The target was the BglII control element from the Bacillus subtilis group, a small regulatory protein of a restriction-modification system. Its binding site was a largely helical surface of mixed charged, polar and hydrophobic residues, and the binder was a 115-residue nanobody, numbered sequentially along its chain. All structures and binding outcomes described here were computed, and none was measured.

Target sequence: MDIRERFGKTVSSIRRKQNLSQEKLAEISKLDRTYIGGVERGERNLSLLNIERLSNALQMEISEVFRLMEGDTHNED

Starting nanobody: QVQLQESGGGLVQPGGSLRLSCAASGSHARILAYGWYRQPPGKQREWVATIFTNGSTFYADSVKGRFAISRDNAKNTVYLQMNDLKPEDTAVYYCNADDPSRDSWGQGTQVTVSS

Predicted starting complex, target first:
């Protein structure tokens, strides 16, 4: 799976698990709702600034968003 | 695939407390977050709280300050501490586990808040 697709799925999961609509995430991040939709579908290659903007809107550190994306949960401690 | 089993529901008076448990078994390698949802009688299922694997917690406005979600990694168990319970908290409570590919749901535990 392409990194854009993996990132998009991760953003979608974090947003949904906070009970946020795409419209609400767009409001918080000050990004266009259509852009958010494209990100979640893996259609956008985001700038670093937009990655930070989304991470802040989701109330997560950039590093933690990427940790979740990579699925590195096999660590036993 | 992770399997989830809720417990700890029951009948409680207004102002009382309950602690729900959600035991997770099976594969949990890619779980991003655990959550609690509830379905009041005759209403749609609604979100209550989420805990992400990084420890971050988020709550619905209706339960902030009264409910606390937590996780015990050693026991693979997620908890919902419910304090100052109100009649409108009456619902079947469901545990949820999420990874990027799929959701898993428990079968639910009934919480009834009544005089």
């Amino acid at each position: 799976m392409d990194i854009r697709e993996r990132f998009g799925k991760t953003v979608s999961s974090i947003r949904r698990k906070q009970n946020l609509s795409q419209e609400k995430l767009a409001e918080i991040s000050k990004l266009d709702r259509t852009y958010i939709g494209g990100v979640e579908r893996g259609e956008r290659n985001l700038s670093l600034l937009n990655i930070e903007r989304l991470s802040n809107a989701l109330q997560m550190e950039i590093s933690e968003v990427f940790r979740l994306m990579e699925g590195d949960t096999h660590n036993e401690d | 695939q992770v399997q989830l089993q809720e417990s700890g529901g029951g009948l409680v008076q207004p102002g009382g407390s309950l602690r729900l448990s959600c035991a997770a078994s099976g594969s949990h390698a890619r779980i991003l977050a655990y959550g609690w949802y509830r379905q009041p009688p005759g209403k749609q299922r609604e979100w209550v709280a989420t805990i992400f694997t990084n420890g971050s917690t988020f709550y619905a406005d209706s339960v902030k300050g009264r409910f606390a979600i937590s996780r015990d990694n050693a026991k693979n168990t997620v908890y919902l501490q419910m304090n100052d319970l109100k009649p409108e908290d009456t619902a079947v409570y469901y545990c949820n586990a999420d990874d990027p590919s799929r959701d898993s749901w428990g079968q639910g535990t009934q919480v009834t808040v009544s005089s």

In the starting model, nanobody Ala33, Thr50, Phe52, Asn96 and Asp98 surrounded target Lys17. Nanobody Trp47 lay against target Gln18 and Asn19, and nanobody Leu32 and Asn54 met target Leu68 and Glu64, respectively. Each design was made from, and compared with, the best so far, termed the working design.

The first design changed phenylalanine 58 to leucine in CDR2, where the ring had rested on target Gln18 and Gln59. For this variant, predicted binding deteriorated sharply. No reliable complex emerged, possibly because leucine lacks the flat face that suits packing against glutamine side chains.

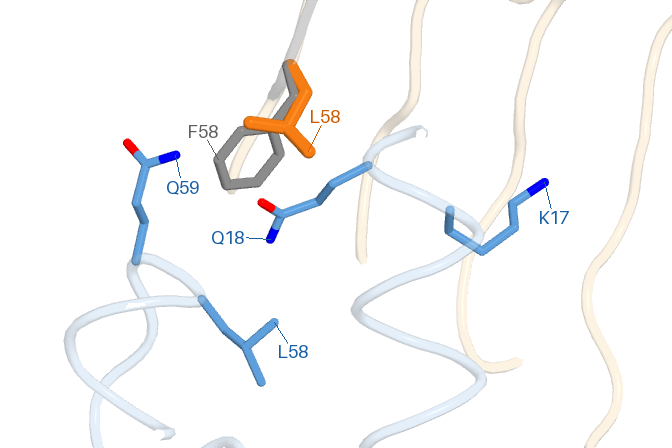
Phenylalanine 58 to leucine, overlaid on the earlier pose near target Gln18 and Gln59, with the old side chain gray, the new one orange and target residues blue. In every panel, a dashed line is a polar contact in that particular model; the description keeps to bonds found in a majority of the models.

Also in CDR2, phenylalanine 52 to tryptophan replaced a ring that contacted target Ile14, Lys17, Gln18 and Met60. If this mutation were made, binding would be severely compromised, according to the prediction. The nanobody could not be placed with confidence, and the larger ring may not have fitted among these residues.

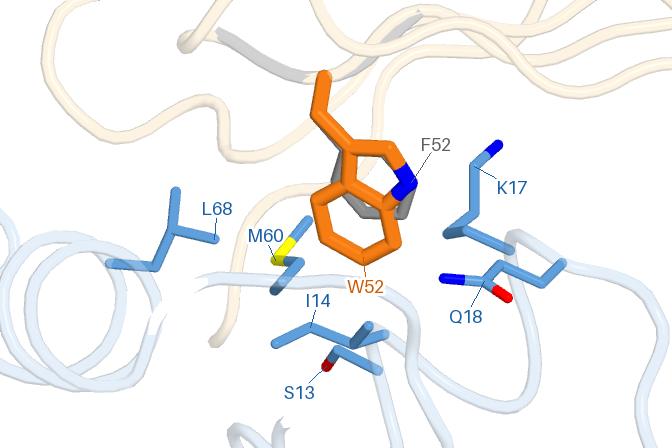
Phenylalanine 52 to tryptophan, overlaid on the earlier pose near target Ile14, Lys17, Gln18 and Met60.

Phenylalanine 52 to glutamate altered the same contact with target Ile14, Lys17, Gln18 and Met60. Incorporating it was predicted to reduce affinity greatly. The binding mode became uncertain. Although target Lys17 offered an opposite charge, a carboxylate was probably ill suited to hydrophobic Ile14 and Met60.

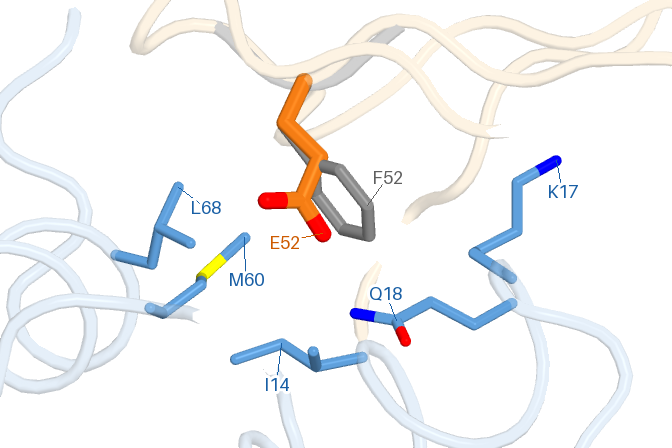
Phenylalanine 52 to glutamate, overlaid on the earlier pose near target Ile14, Lys17 and Met60.

Serine 56 to arginine lengthened a CDR2 residue that had no consistent contact with the target. In this variant, modelled recognition was greatly improved, and it became the working design. Arg56 formed a salt bridge with target Glu64, packed against that residue and Met60, and hydrogen-bonded to the Gln59 backbone. The pose shifted, and nanobody Tyr37 gained a hydrogen bond to target Lys17. Arginine's reach and positive charge probably suited an acidic residue beside a hydrophobic patch.

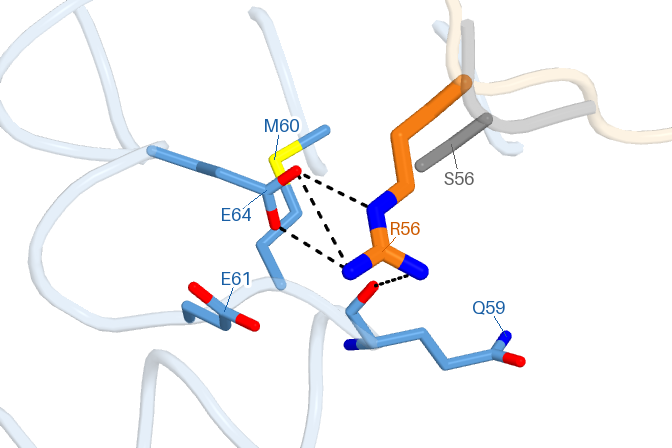
Serine 56 to arginine, with target Gln59, Met60, Glu61 and Glu64.

Phenylalanine 58 to methionine exchanged the ring lying on target Gln18 and Gln59 for a flexible chain. Computed binding deteriorated markedly for this variant. As with leucine, no dependable pose was found, suggesting that hydrophobicity alone was insufficient here.

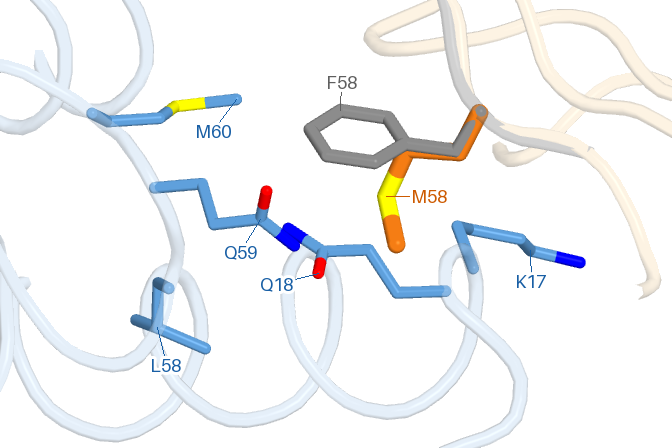
Phenylalanine 58 to methionine, overlaid on the earlier pose near target Gln18 and Gln59.

Threonine 50 to glutamate changed a CDR2 residue that lay against target Lys17 and hydrogen-bonded to its backbone. With this mutation, binding was expected to be heavily compromised. The model gave no trustworthy arrangement. A longer, charged side chain probably could not reproduce the close approach of the threonine hydroxyl.

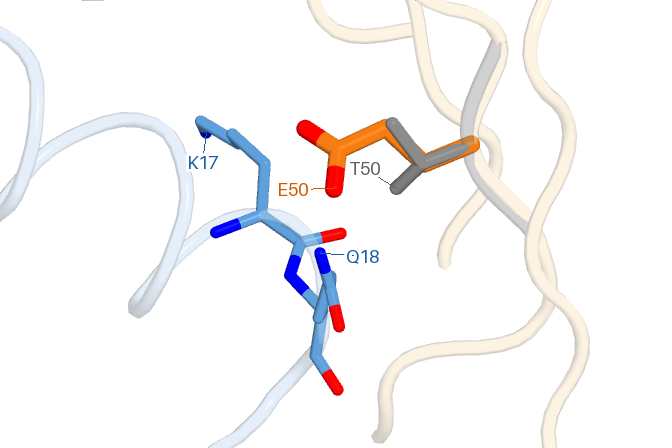
Threonine 50 to glutamate, overlaid on the earlier pose near target Lys17 and Gln18.

Asparagine 54 to glutamate involved a CDR2 residue that now touched target Leu68. Incorporating the mutation lowered predicted affinity substantially. Glu54 lay against target Arg67 and Leu68 but formed no salt bridge. Repulsion from nearby target Glu64 was one possibility, though the contacts did not explain the size of the loss.

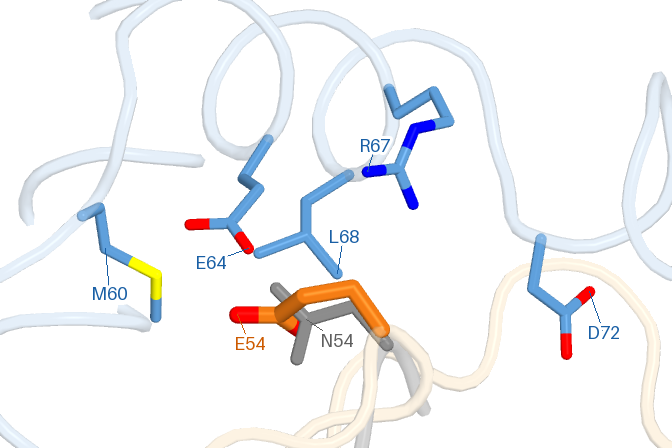
Asparagine 54 to glutamate, with target Glu64, Arg67 and Leu68.

The next design combined two CDR1 mutations, histidine 28 to threonine and leucine 32 to isoleucine. His28 had no steady partner, while Leu32 touched target Ser13 and Leu68. Predicted recognition was improved over the working design, and both mutations were carried forward. Thr28 stayed clear of the target, Ile32 kept the same partners, and nanobody Pro100 gained contact with target Lys9. A subtle adjustment of fit was plausible, but neither mutation could be credited individually.

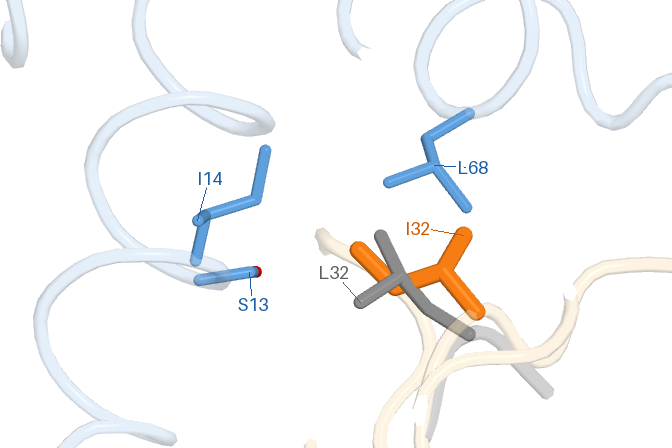
Leucine 32 to isoleucine, with target Ser13, Ile14 and Leu68.

Isoleucine 32 to phenylalanine was paired with arginine 56 to glycine. Ile32 had touched target Ser13 and Leu68, and Arg56 had engaged target Gln59, Met60 and Glu64. For this variant, modelled binding deteriorated steeply, and no convincing complex remained. Removing the arginine's salt bridge could have sufficed, so the effect of Phe32 was unresolved.

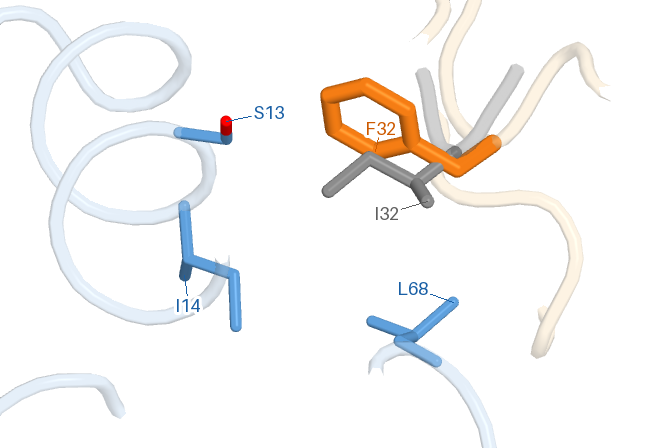
Isoleucine 32 to phenylalanine, with target Ser13, Ile14 and Leu68.

In CDR3, aspartate 103 to glutamate extended a residue that formed a salt bridge with target Lys17. The prediction was that binding would be essentially untouched, and the mutation was not adopted. Glu103 paired with both Arg16 and Lys17 of the target, suggesting that either acid could serve this basic patch.

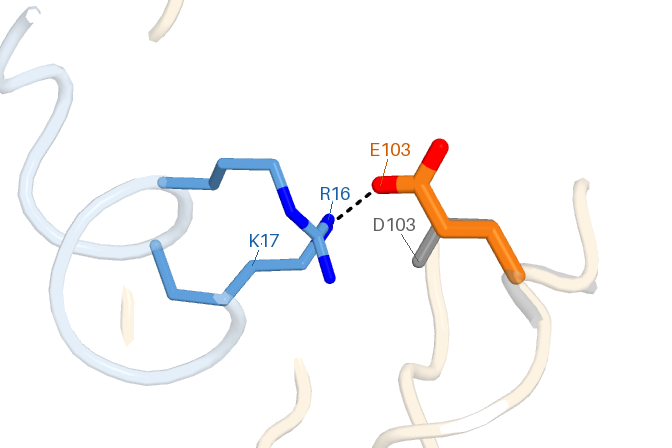
Aspartate 103 to glutamate, with target Arg16 and Lys17.

Proline 100 to glycine removed a CDR3 ring that rested against target Lys9. Incorporating it did not appreciably alter computed affinity, and proline was kept. The Gly100 backbone hydrogen-bonded to target Ser13, which may have offset the lost packing, or that packing may have mattered little.

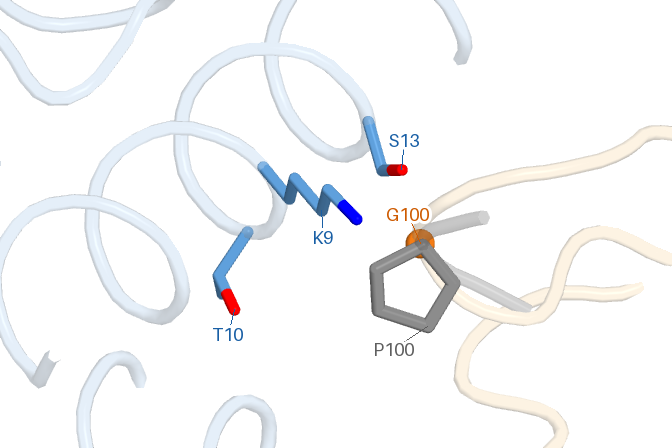
Proline 100 to glycine, with target Lys9, Thr10 and Ser13.

Phenylalanine 52 to serine was combined with phenylalanine 58 to tryptophan. The former ring had contacted target Ile14, Lys17, Gln18 and Met60, and the latter Gln18 and Gln59. In this variant, predicted recognition was far poorer than in the working design, with no well-defined pose. Serine probably left the hydrophobic patch uncovered, but the pairing prevented a separate judgment of Trp58.

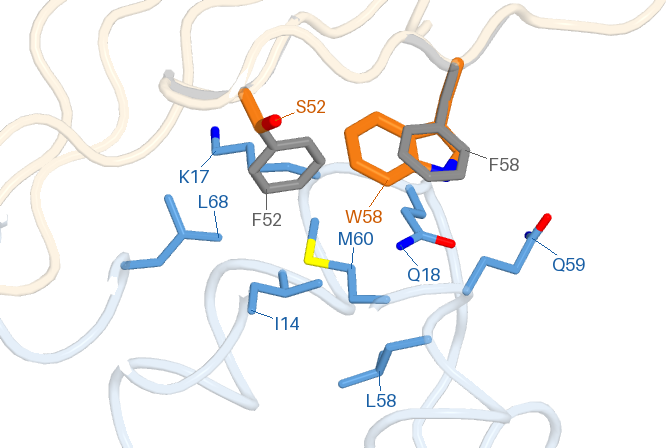
Phenylalanine 52 to serine and phenylalanine 58 to tryptophan, overlaid on the earlier pose near target Ile14, Gln18, Gln59 and Met60.

Arginine 56 to serine restored the original residue in place of the one engaging target Gln59, Met60 and Glu64. Predicted binding deteriorated greatly. Serine again made no lasting contact, supporting the inference that the earlier gain came from the arginine side chain.

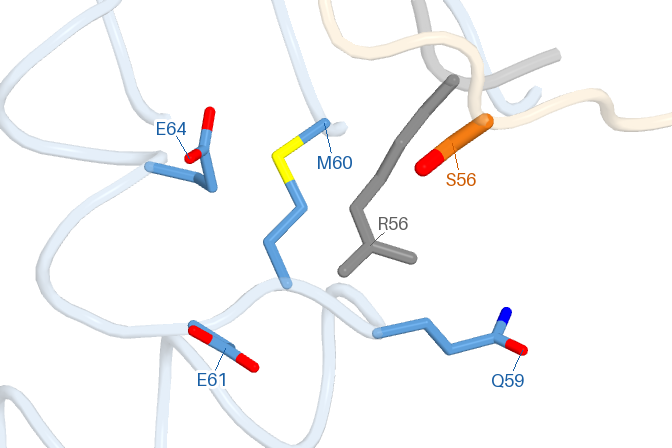
Arginine 56 to serine, with target Gln59, Met60 and Glu64.

Another design joined isoleucine 32 to phenylalanine with threonine 50 to asparagine. Ile32 had met target Ser13 and Leu68, while Thr50 had packed against target Lys17 and bonded to its backbone. With both mutations, modelled binding was severely compromised, and the nanobody's placement was unreliable. Crowding at either position was conceivable, but their effects could not be separated.

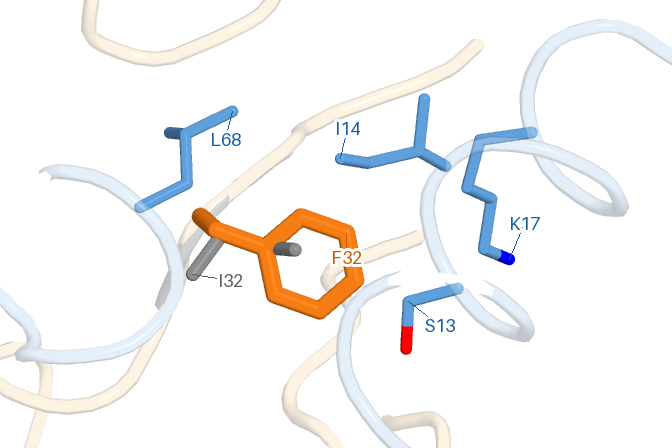
Isoleucine 32 to phenylalanine, overlaid on the earlier pose near target Ser13, Lys17 and Leu68.

Arginine 56 to asparagine put a shorter, neutral side chain at the contact with target Gln59, Met60 and Glu64. Incorporating it was predicted to reduce affinity sharply. Asn56 retained the hydrogen bond to the target Gln59 backbone but lost the packing and salt bridge, implying that these supplied most of arginine's benefit.

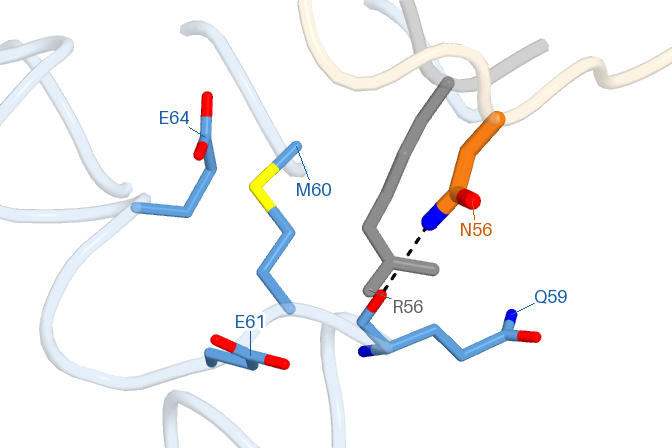
Arginine 56 to asparagine, with target Gln59, Met60 and Glu64.

Proline 100 to lysine placed a long, basic side chain where the ring had touched target Lys9. In this variant, computed recognition was improved, and it became the working design. Lys100 lay along target Thr10 and hydrogen-bonded to the backbone of target Leu68 and Met69. Nanobody Phe52 lost contact with target Gln18, and Arg56 lost its packing against target Glu64 while keeping the salt bridge. Since glycine had brought no gain, lysine's reach to the backbone was a likelier cause than removal of proline.

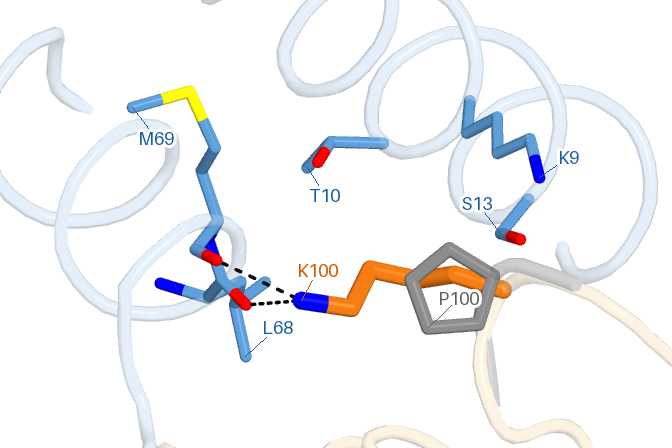
Proline 100 to lysine, with target Lys9, Thr10, Leu68 and Met69.

Phenylalanine 52 to leucine reduced the side chain contacting target Ile14, Lys17 and Met60. For this variant, predicted binding deteriorated. Leu52 reached only Met60. Elsewhere, nanobody Arg30 gained a salt bridge with target Asp72, and nanobody Asn54 and Arg56 gained a hydrogen bond and packing, respectively, with target Glu64. These evidently did not compensate, suggesting that position 52 needed to span the whole patch.

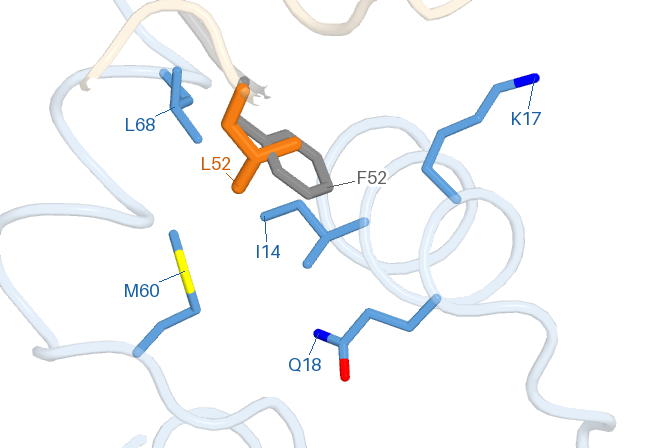
Phenylalanine 52 to leucine, with target Ile14, Lys17 and Met60.

Alanine 29 to serine added a hydroxyl to a CDR1 residue that only grazed target Asn75. Binding was expected to be largely untouched, and alanine was retained. Ser29 brushed target Asn75 and Asp77, contacts probably too marginal to matter.

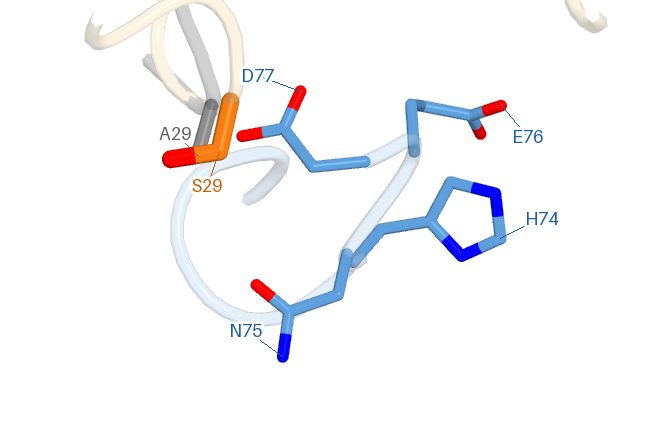
Alanine 29 to serine, with target His74, Asn75, Glu76 and Asp77.

Aspartate 103 to glutamine neutralized a residue that by now formed salt bridges with target Arg16 and Lys17. Incorporating it reduced predicted affinity. Gln103 made only faint contact with either, although nanobody Tyr37 regained a hydrogen bond to target Lys17. Because similarly sized glutamate had been tolerated, the missing charge was the probable cause.

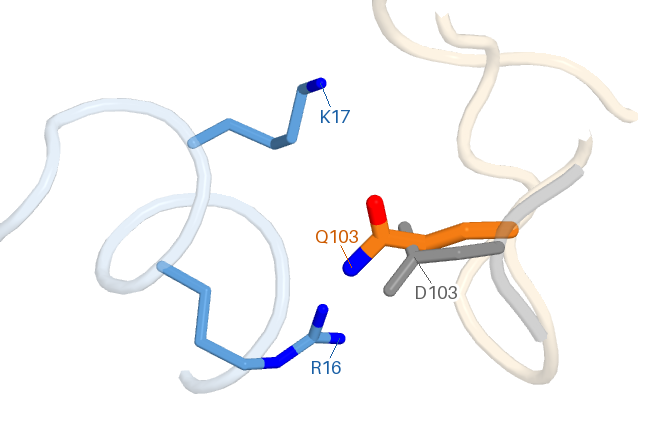
Aspartate 103 to glutamine, with target Arg16 and Lys17.

The best design overall carried histidine 28 to threonine, leucine 32 to isoleucine, serine 56 to arginine and proline 100 to lysine. It was predicted to bind far better than the starting nanobody, with a confidently modelled interface.

Final nanobody: QVQLQESGGGLVQPGGSLRLSCAASGSTARIIAYGWYRQPPGKQREWVATIFTNGRTFYADSVKGRFAISRDNAKNTVYLQMNDLKPEDTAVYYCNADDKSRDSWGQGTQVTVSS

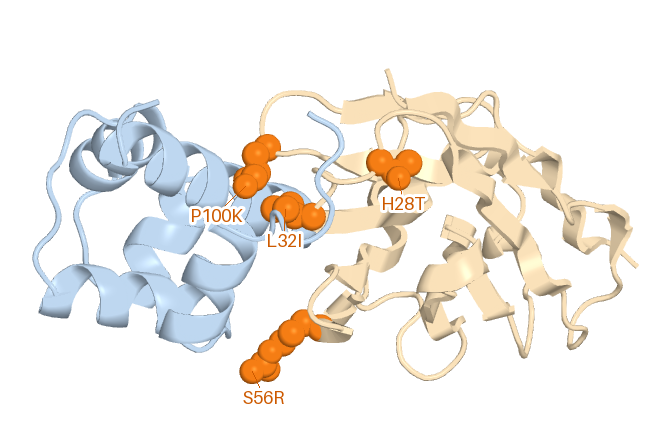
The whole final complex, with the target pale blue, the nanobody pale orange and side chains that differ from the start shown as orange spheres.

The predictions favored a binder that enclosed target Lys17, with nanobody Thr50 bonded to its backbone and Ala33, Asn96 and Asp98 around it. They favored phenylalanine at nanobody position 52, across target Ile14, Lys17 and Met60, and at position 58, against target Gln18 and Gln59. Around this core, the preferred nanobody residues were arginine at 56 for target Met60 and Glu64, lysine at 100 for the backbone of target Leu68 and Met69, and either acid at 103 for target Arg16 and Lys17. Target Leu68 was met by an aliphatic residue at nanobody position 32 and asparagine at 54.

The predictions disfavored resizing nanobody Phe52, replacing Phe58 with a nonaromatic hydrophobic residue, shortening Arg56 to a neutral residue and removing the charge at 103. They also disfavored glutamate at nanobody positions 50, 52 and 54, even with a basic target residue close by.